The target is a gamma-butyrobetaine hydroxylase-like N-terminal domain-containing protein from a Planctomycetaceae bacterium.

Target sequence: MPTVEPTQLTRLDDGALRIAWSNGEVRKYTVQELRSRCPCATCRQEAVASDAEMFPVLSVGGQEKLQIVRMTPMGNYAYAIEFSDGHNTGIYSLTLLVSLGEPDQ

Starting antibody Fv, numbered sequentially along each chain: VH: QVQLVQSGGEVKKPGASVKVSCKASGYTISDYPISWVRQAPGQGLEWMGWINDFFALTKYAQKVQGRVSMTIDTHTSTANMELRSLRSDDTAVYYCAKGSPQVTLLNGFDGMDVWGQGTTVTVSS VL: DVVMTQSPLSLPVTLGQPASISCRSSQSLLDSNGNTYLSWFQQRPGQSPRRLIYKVSNRASGVPDRFSGSGSGTDFTLKISRVEAEDVGVYYCMQGTHDPATFGGGTKVEIK

Every structure and outcome here comes from computation, and no affinity has been measured.

The first variant is heavy-chain D53G+A56G, in CDR-H2. Put simply, the pair is predicted to make the binder stick less tightly than the starting design, which remains the incumbent. Heavy-chain D53 forms a salt bridge with target R70, whereas glycine only grazes that arginine. Heavy-chain A56 rests against target T72, and G56 exchanges this contact for a backbone hydrogen bond with target M71. Lost side-chain contacts or a floppier loop could explain the drop, but this variant cannot separate the two swaps.

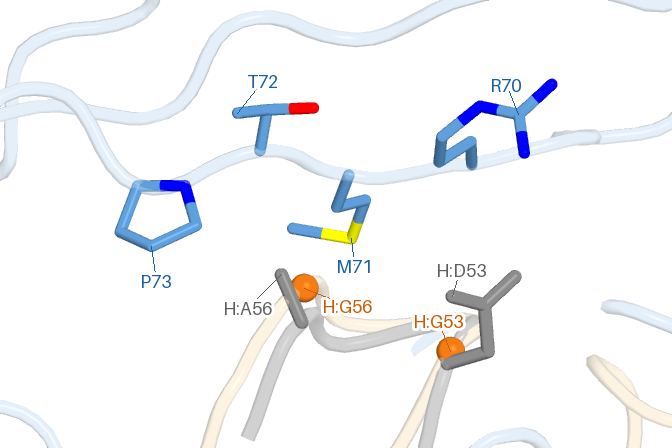
Heavy-chain D53G+A56G beside target R70, M71, T72 and P73, with old side chains gray, new ones orange and target residues blue. The close-ups each come from a single predicted structure, whose polar contacts are dashed; the text counts only contacts that most of the models share.

Next is heavy-chain F54D, also in CDR-H2. Modelling places it far below the incumbent. F54 lies against target R11, I68, V69 and R70, while its backbone hydrogen-bonds to that of target M71. With aspartate, no reliable binding arrangement emerges. Two nearby arginines might seem to invite an acid, but their long stems, together with isoleucine and valine, offer a largely nonpolar surface on which a charge is probably costly to bury.

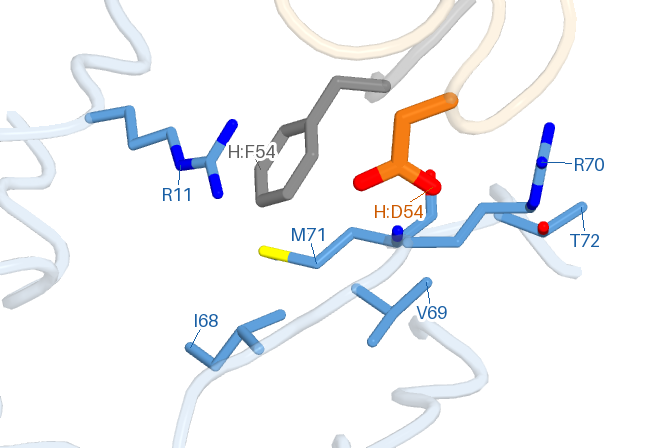
Heavy-chain F54D, overlaid on the earlier pose, with target R11, I68, V69, R70 and M71.

Swapping in heavy-chain N107T, in CDR-H3, is expected to leave an equally good binder, so the incumbent stays. N107 only brushes target Q8, and threonine brushes target T7 instead. Elsewhere, heavy-chain F54 gains contact with target M71, and heavy-chain Q102 loses its hydrogen bond to target D13. Position 107 appears too peripheral for this modest change to matter.

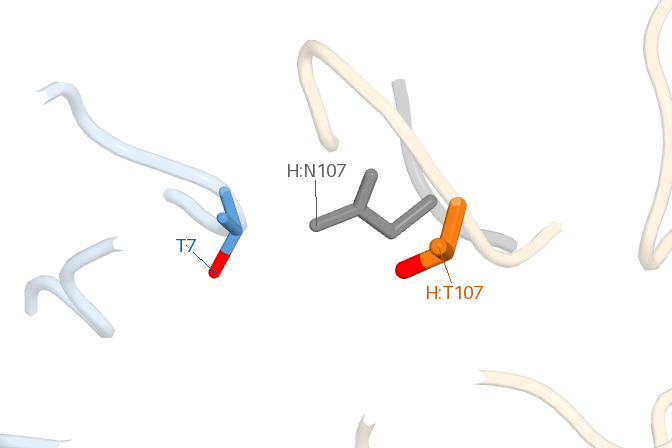
Heavy-chain N107T near target T7, with the old binder overlaid on the new pose.

For the variant with heavy-chain A56G alone, binding probably persists unchanged, and alanine is retained. Its contact with target T72 gives way to glancing contacts with M71 and P73. CDR-H3 adjusts too: heavy-chain Q102 moves its hydrogen bond from target D13 to Q8, and heavy-chain V103 gains a backbone hydrogen bond with target L9 as heavy-chain L105 loses its packing there. Since A56G is tolerated, the earlier drop points to D53G, alone or in combination with it.

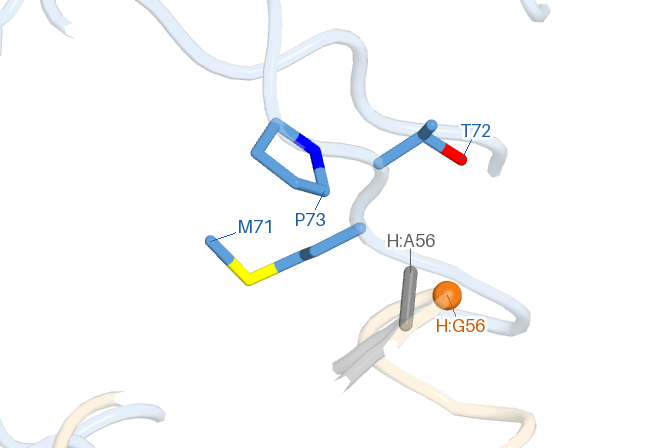
Heavy-chain A56G beside target M71, T72 and P73.

Heavy-chain L105V, in CDR-H3, is predicted to make the binder stick just as before, and is not carried forward. Leucine and valine both pack against target L9, so the shorter side chain seems sufficient for this hydrophobic contact. Around it, heavy-chain F54 picks up target M71, Q102 trades its bond to target D13 for packing on Q8, and V103 bonds to the backbone of target L9, all without net benefit.

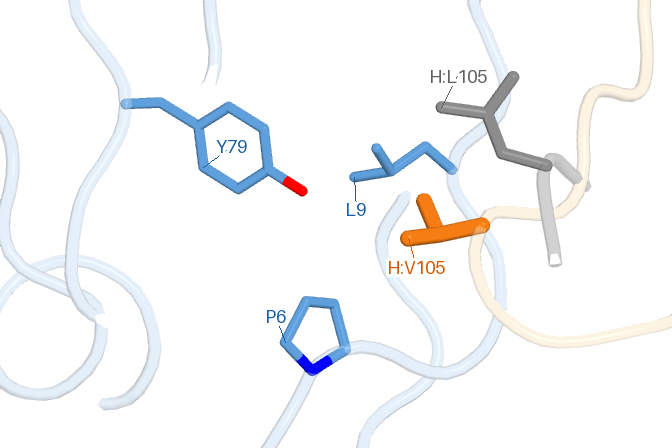
Heavy-chain L105V with target P6, L9 and Y79, the old binder overlaid on the new pose.

With heavy-chain F54Q, the computed ranking falls far below the incumbent. The ring's contacts with target R11, I68, V69 and R70 have no dependable counterpart, because the model cannot settle on a complex. Glutamine is uncharged and longer than aspartate, which suggests that polarity itself suits this patch poorly.

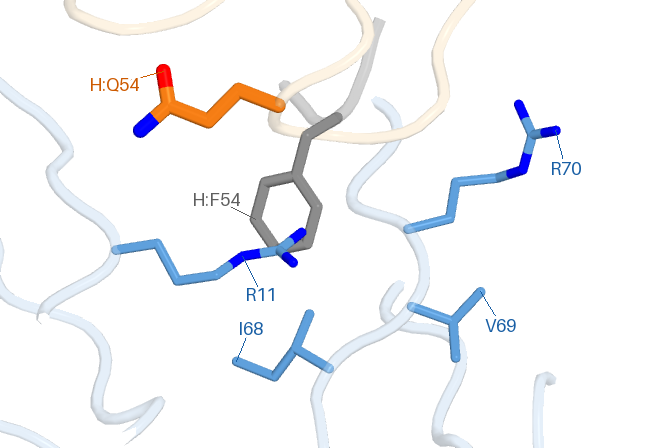
Heavy-chain F54Q with target R11, I68, V69 and R70.

Swapping in heavy-chain F54H is expected to leave a much weaker binder. Histidine keeps a flat aromatic ring where phenylalanine meets target R11 and I68 through R70, yet the placement of the antibody again becomes uncertain. Its ring is smaller and carries two polar nitrogens, so the likely lesson is that aromaticity cannot stand in for hydrophobicity.

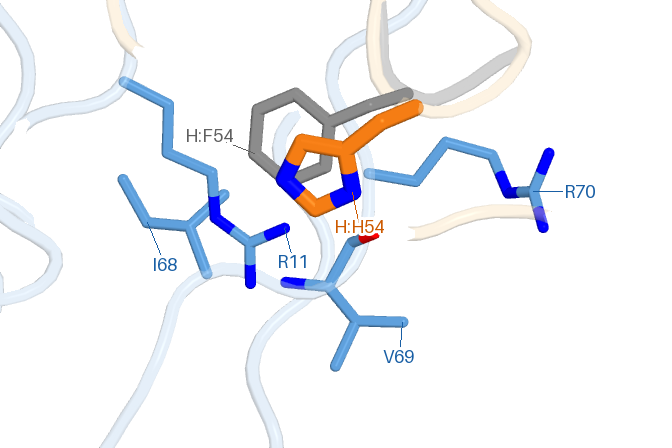
Heavy-chain F54H, overlaid on the earlier pose, with target R11, I68, V69 and R70.

For the variant combining heavy-chain F54D with light-chain N33T, binding probably deteriorates sharply. Light-chain N33, in CDR-L1, only skims target Q8 in the incumbent, and the variant yields no trustworthy contacts at either site. F54D alone already causes a drop of this kind, so we learn only that N33T does not rescue it.

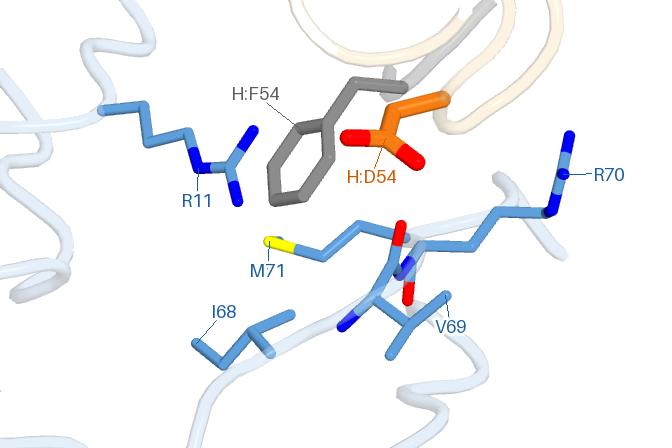
The heavy-chain F54D swap of this variant, overlaid on the earlier pose, with target R11, I68, V69, R70 and M71.

Put simply, heavy-chain D53W is predicted to make the binder stick more tightly, and it becomes the incumbent. The salt bridge to target R70 disappears, but tryptophan packs against that arginine and makes a hydrogen bond with it involving the backbone. Light-chain N33 and Y37 also gain hydrogen bonds, to target T7 and Q8 respectively. An exposed salt bridge competes with water, while a broad indole can cover much of an arginine. Taken with the glycine variant, this suggests that position 53 needs to engage R70 but does not need a charge to do so.

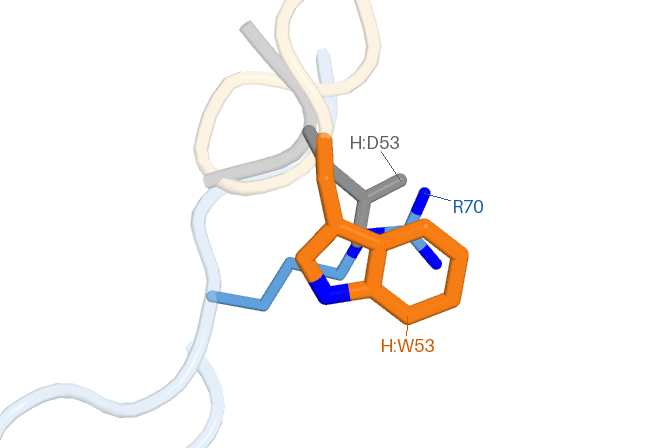
Heavy-chain D53W beside target R70.

Modelling of heavy-chain F55R+V103W places it far below the new incumbent. F55, in CDR-H2, nestles against target L9, L17 and M71, while V103, in CDR-H3, lightly touches target Q8, L9 and T10. The variant has no convincing bound arrangement. Arginine would bring a charge among three hydrophobic side chains, and tryptophan might crowd the target strand. Either could be responsible.

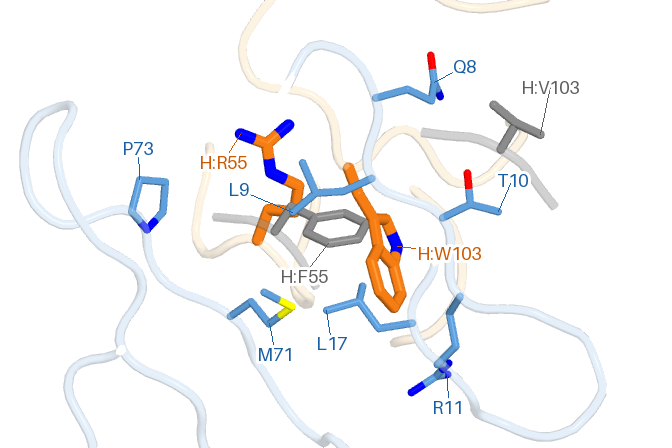
Heavy-chain F55R+V103W with target Q8, L9, T10, L17 and M71.

Swapping in heavy-chain F54L+A56Y is expected to leave a far weaker binder. In the incumbent, F54 packs against target R11 and I68 through M71, and A56 against T72. After the swaps, the model cannot place the antibody with confidence. Leucine preserves hydrophobic character but changes shape, and tyrosine may be too bulky for the space alanine occupies. Because they arrive together, neither can be singled out.

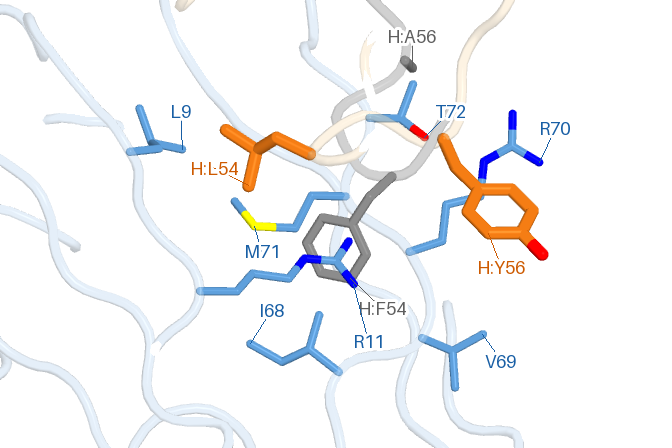
Heavy-chain F54L+A56Y with target R11, I68, V69, R70, M71 and T72.

For the heavy-chain F54I+N107L variant, binding probably deteriorates severely. The incumbent has extensive contacts at F54 and only a faint one between N107 and target T7, and the variant gives no reliable complex to compare. Isoleucine branches right beside the backbone, which might disturb the hydrogen bond to target M71. That remains a guess, since leucine at 107 is not tested separately.

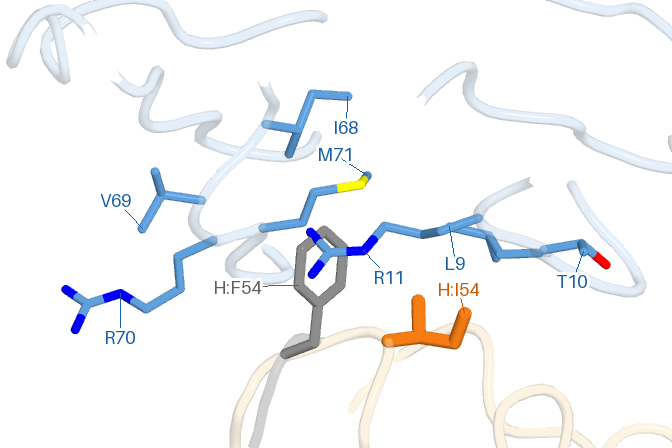
The heavy-chain F54I swap of this variant with target R11, I68, V69, R70 and M71.

Heavy-chain V103I+T104N is predicted to make the binder stick more tightly, and both swaps join W53 in the incumbent. Where V103 only grazes target Q8, L9 and T10, I103 forms a backbone-to-backbone hydrogen bond with L9. At 104 the contact stays light, shifting from target Q8 and L9 to T7 and Q8. The pair may seat CDR-H3 better along this strand. However, the same backbone bond appears with valine in earlier variants that gain nothing, so it cannot fully explain the result, and neither swap earns the credit alone.

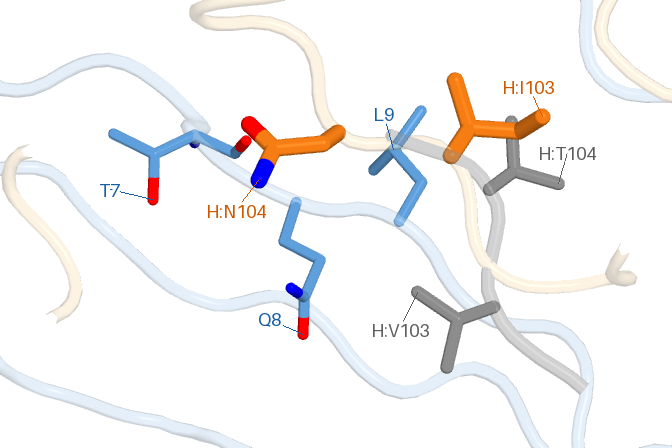
Heavy-chain V103I+T104N with target T7, Q8 and L9, the old binder overlaid on the new pose.

The computed ranking of heavy-chain F54Y is level with the incumbent, which keeps its phenylalanine. Tyrosine preserves the packing against target R11, I68 and V69 and the backbone bond to M71, though it no longer packs against R70 or M71. Unlike histidine, it retains a full six-carbon ring, which apparently supplies enough nonpolar surface for the hydroxyl to be tolerated.

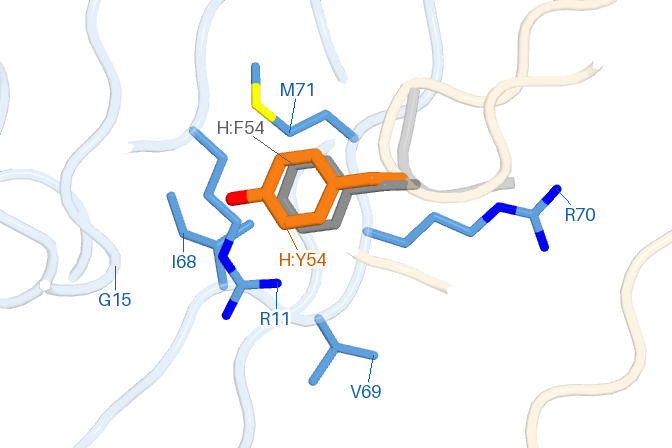
Heavy-chain F54Y with target R11, I68, V69, R70 and M71.

Swapping heavy-chain F54D into this incumbent is expected to leave a much weaker binder. Once the ring that lies against target R11 and I68 through M71 is replaced, no credible complex remains. The swaps adopted at 53, 103 and 104 evidently cannot offset a charge on this patch.

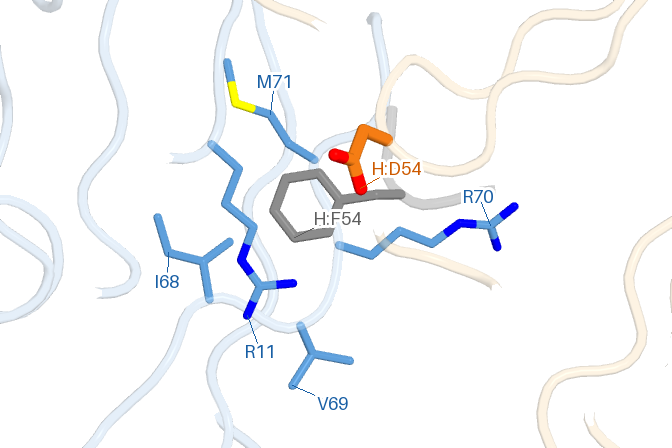
Heavy-chain F54D, overlaid on the earlier pose, with target R11, I68, V69, R70 and M71.

For the variant with heavy-chain F54L alone, binding probably improves, and it becomes the incumbent. Leucine keeps the packing against target R11 and the backbone bond to M71 but gives up the ring's other packing contacts, while heavy-chain F55 gains target T10. A smaller hydrophobic side chain may let the loop settle better, although the contacts do not clearly account for the gain. The result casts suspicion on A56Y in the earlier pair, but CDR-H3 has also changed since then, so leucine may depend on that context.

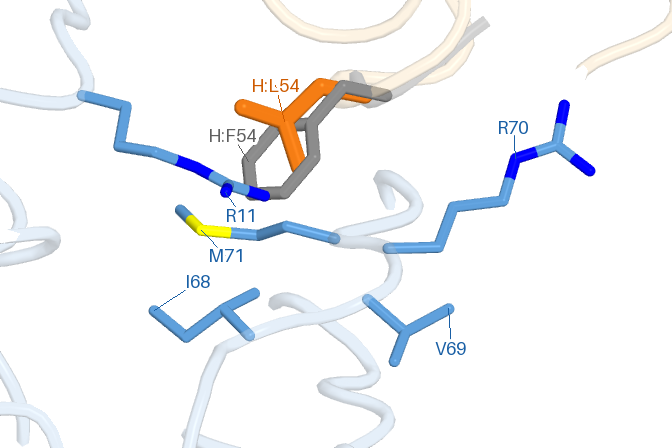
Heavy-chain F54L with target R11, I68, V69, R70 and M71.

The best design overall carries heavy-chain D53W+F54L+V103I+T104N, with the light chain unchanged. It is predicted to bind far better than the starting design, through a confidently modelled interface.

Final sequence: VH: QVQLVQSGGEVKKPGASVKVSCKASGYTISDYPISWVRQAPGQGLEWMGWINWLFALTKYAQKVQGRVSMTIDTHTSTANMELRSLRSDDTAVYYCAKGSPQINLLNGFDGMDVWGQGTTVTVSS VL: DVVMTQSPLSLPVTLGQPASISCRSSQSLLDSNGNTYLSWFQQRPGQSPRRLIYKVSNRASGVPDRFSGSGSGTDFTLKISRVEAEDVGVYYCMQGTHDPATFGGGTKVEIK

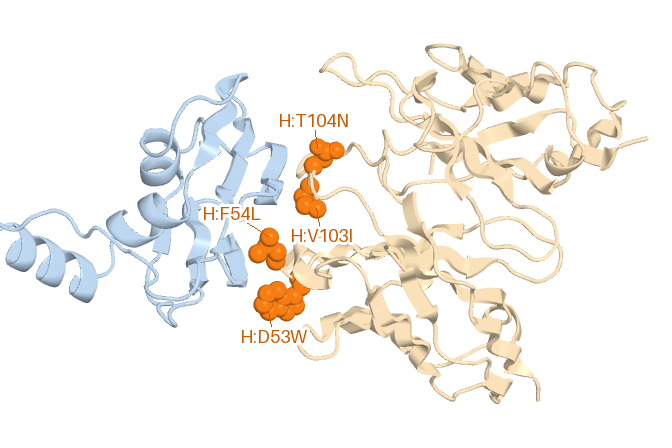
The whole final complex, with the target pale blue, the binder pale orange and side chains that differ from the start as orange spheres.

The predictions favor a binder that grips two stretches of target strand, T7 to R11 and V69 to P73, mainly with heavy-chain CDR-H2 and CDR-H3. In CDR-H2, they favor tryptophan at 53 against target V69 and R70, and a hydrophobic side chain at 54 against R11, with its backbone bonded to M71. Leucine does best there in the final context, while phenylalanine and tyrosine also serve. Heavy-chain F55 covers target L9, T10, L17 and M71, and a small residue suffices at 56, beside T72. Heavy-chain D31, never varied, retains a salt bridge to target R11.

In CDR-H3, the favored arrangement has heavy-chain I103 and L105 packing against target L9 and making backbone hydrogen bonds to L9 and T7 respectively. Polar Q102 and N104 meet target Q8, and L106 rests on T7.

The clearest thing to avoid, according to the predictions, is aspartate, glutamine or histidine at heavy-chain 54, and glycine at 53 also looks unfavorable. Arginine at 55, tyrosine at 56, tryptophan at 103, isoleucine at 54 and leucine at 107 deserve caution, though each fares badly only as part of a pair.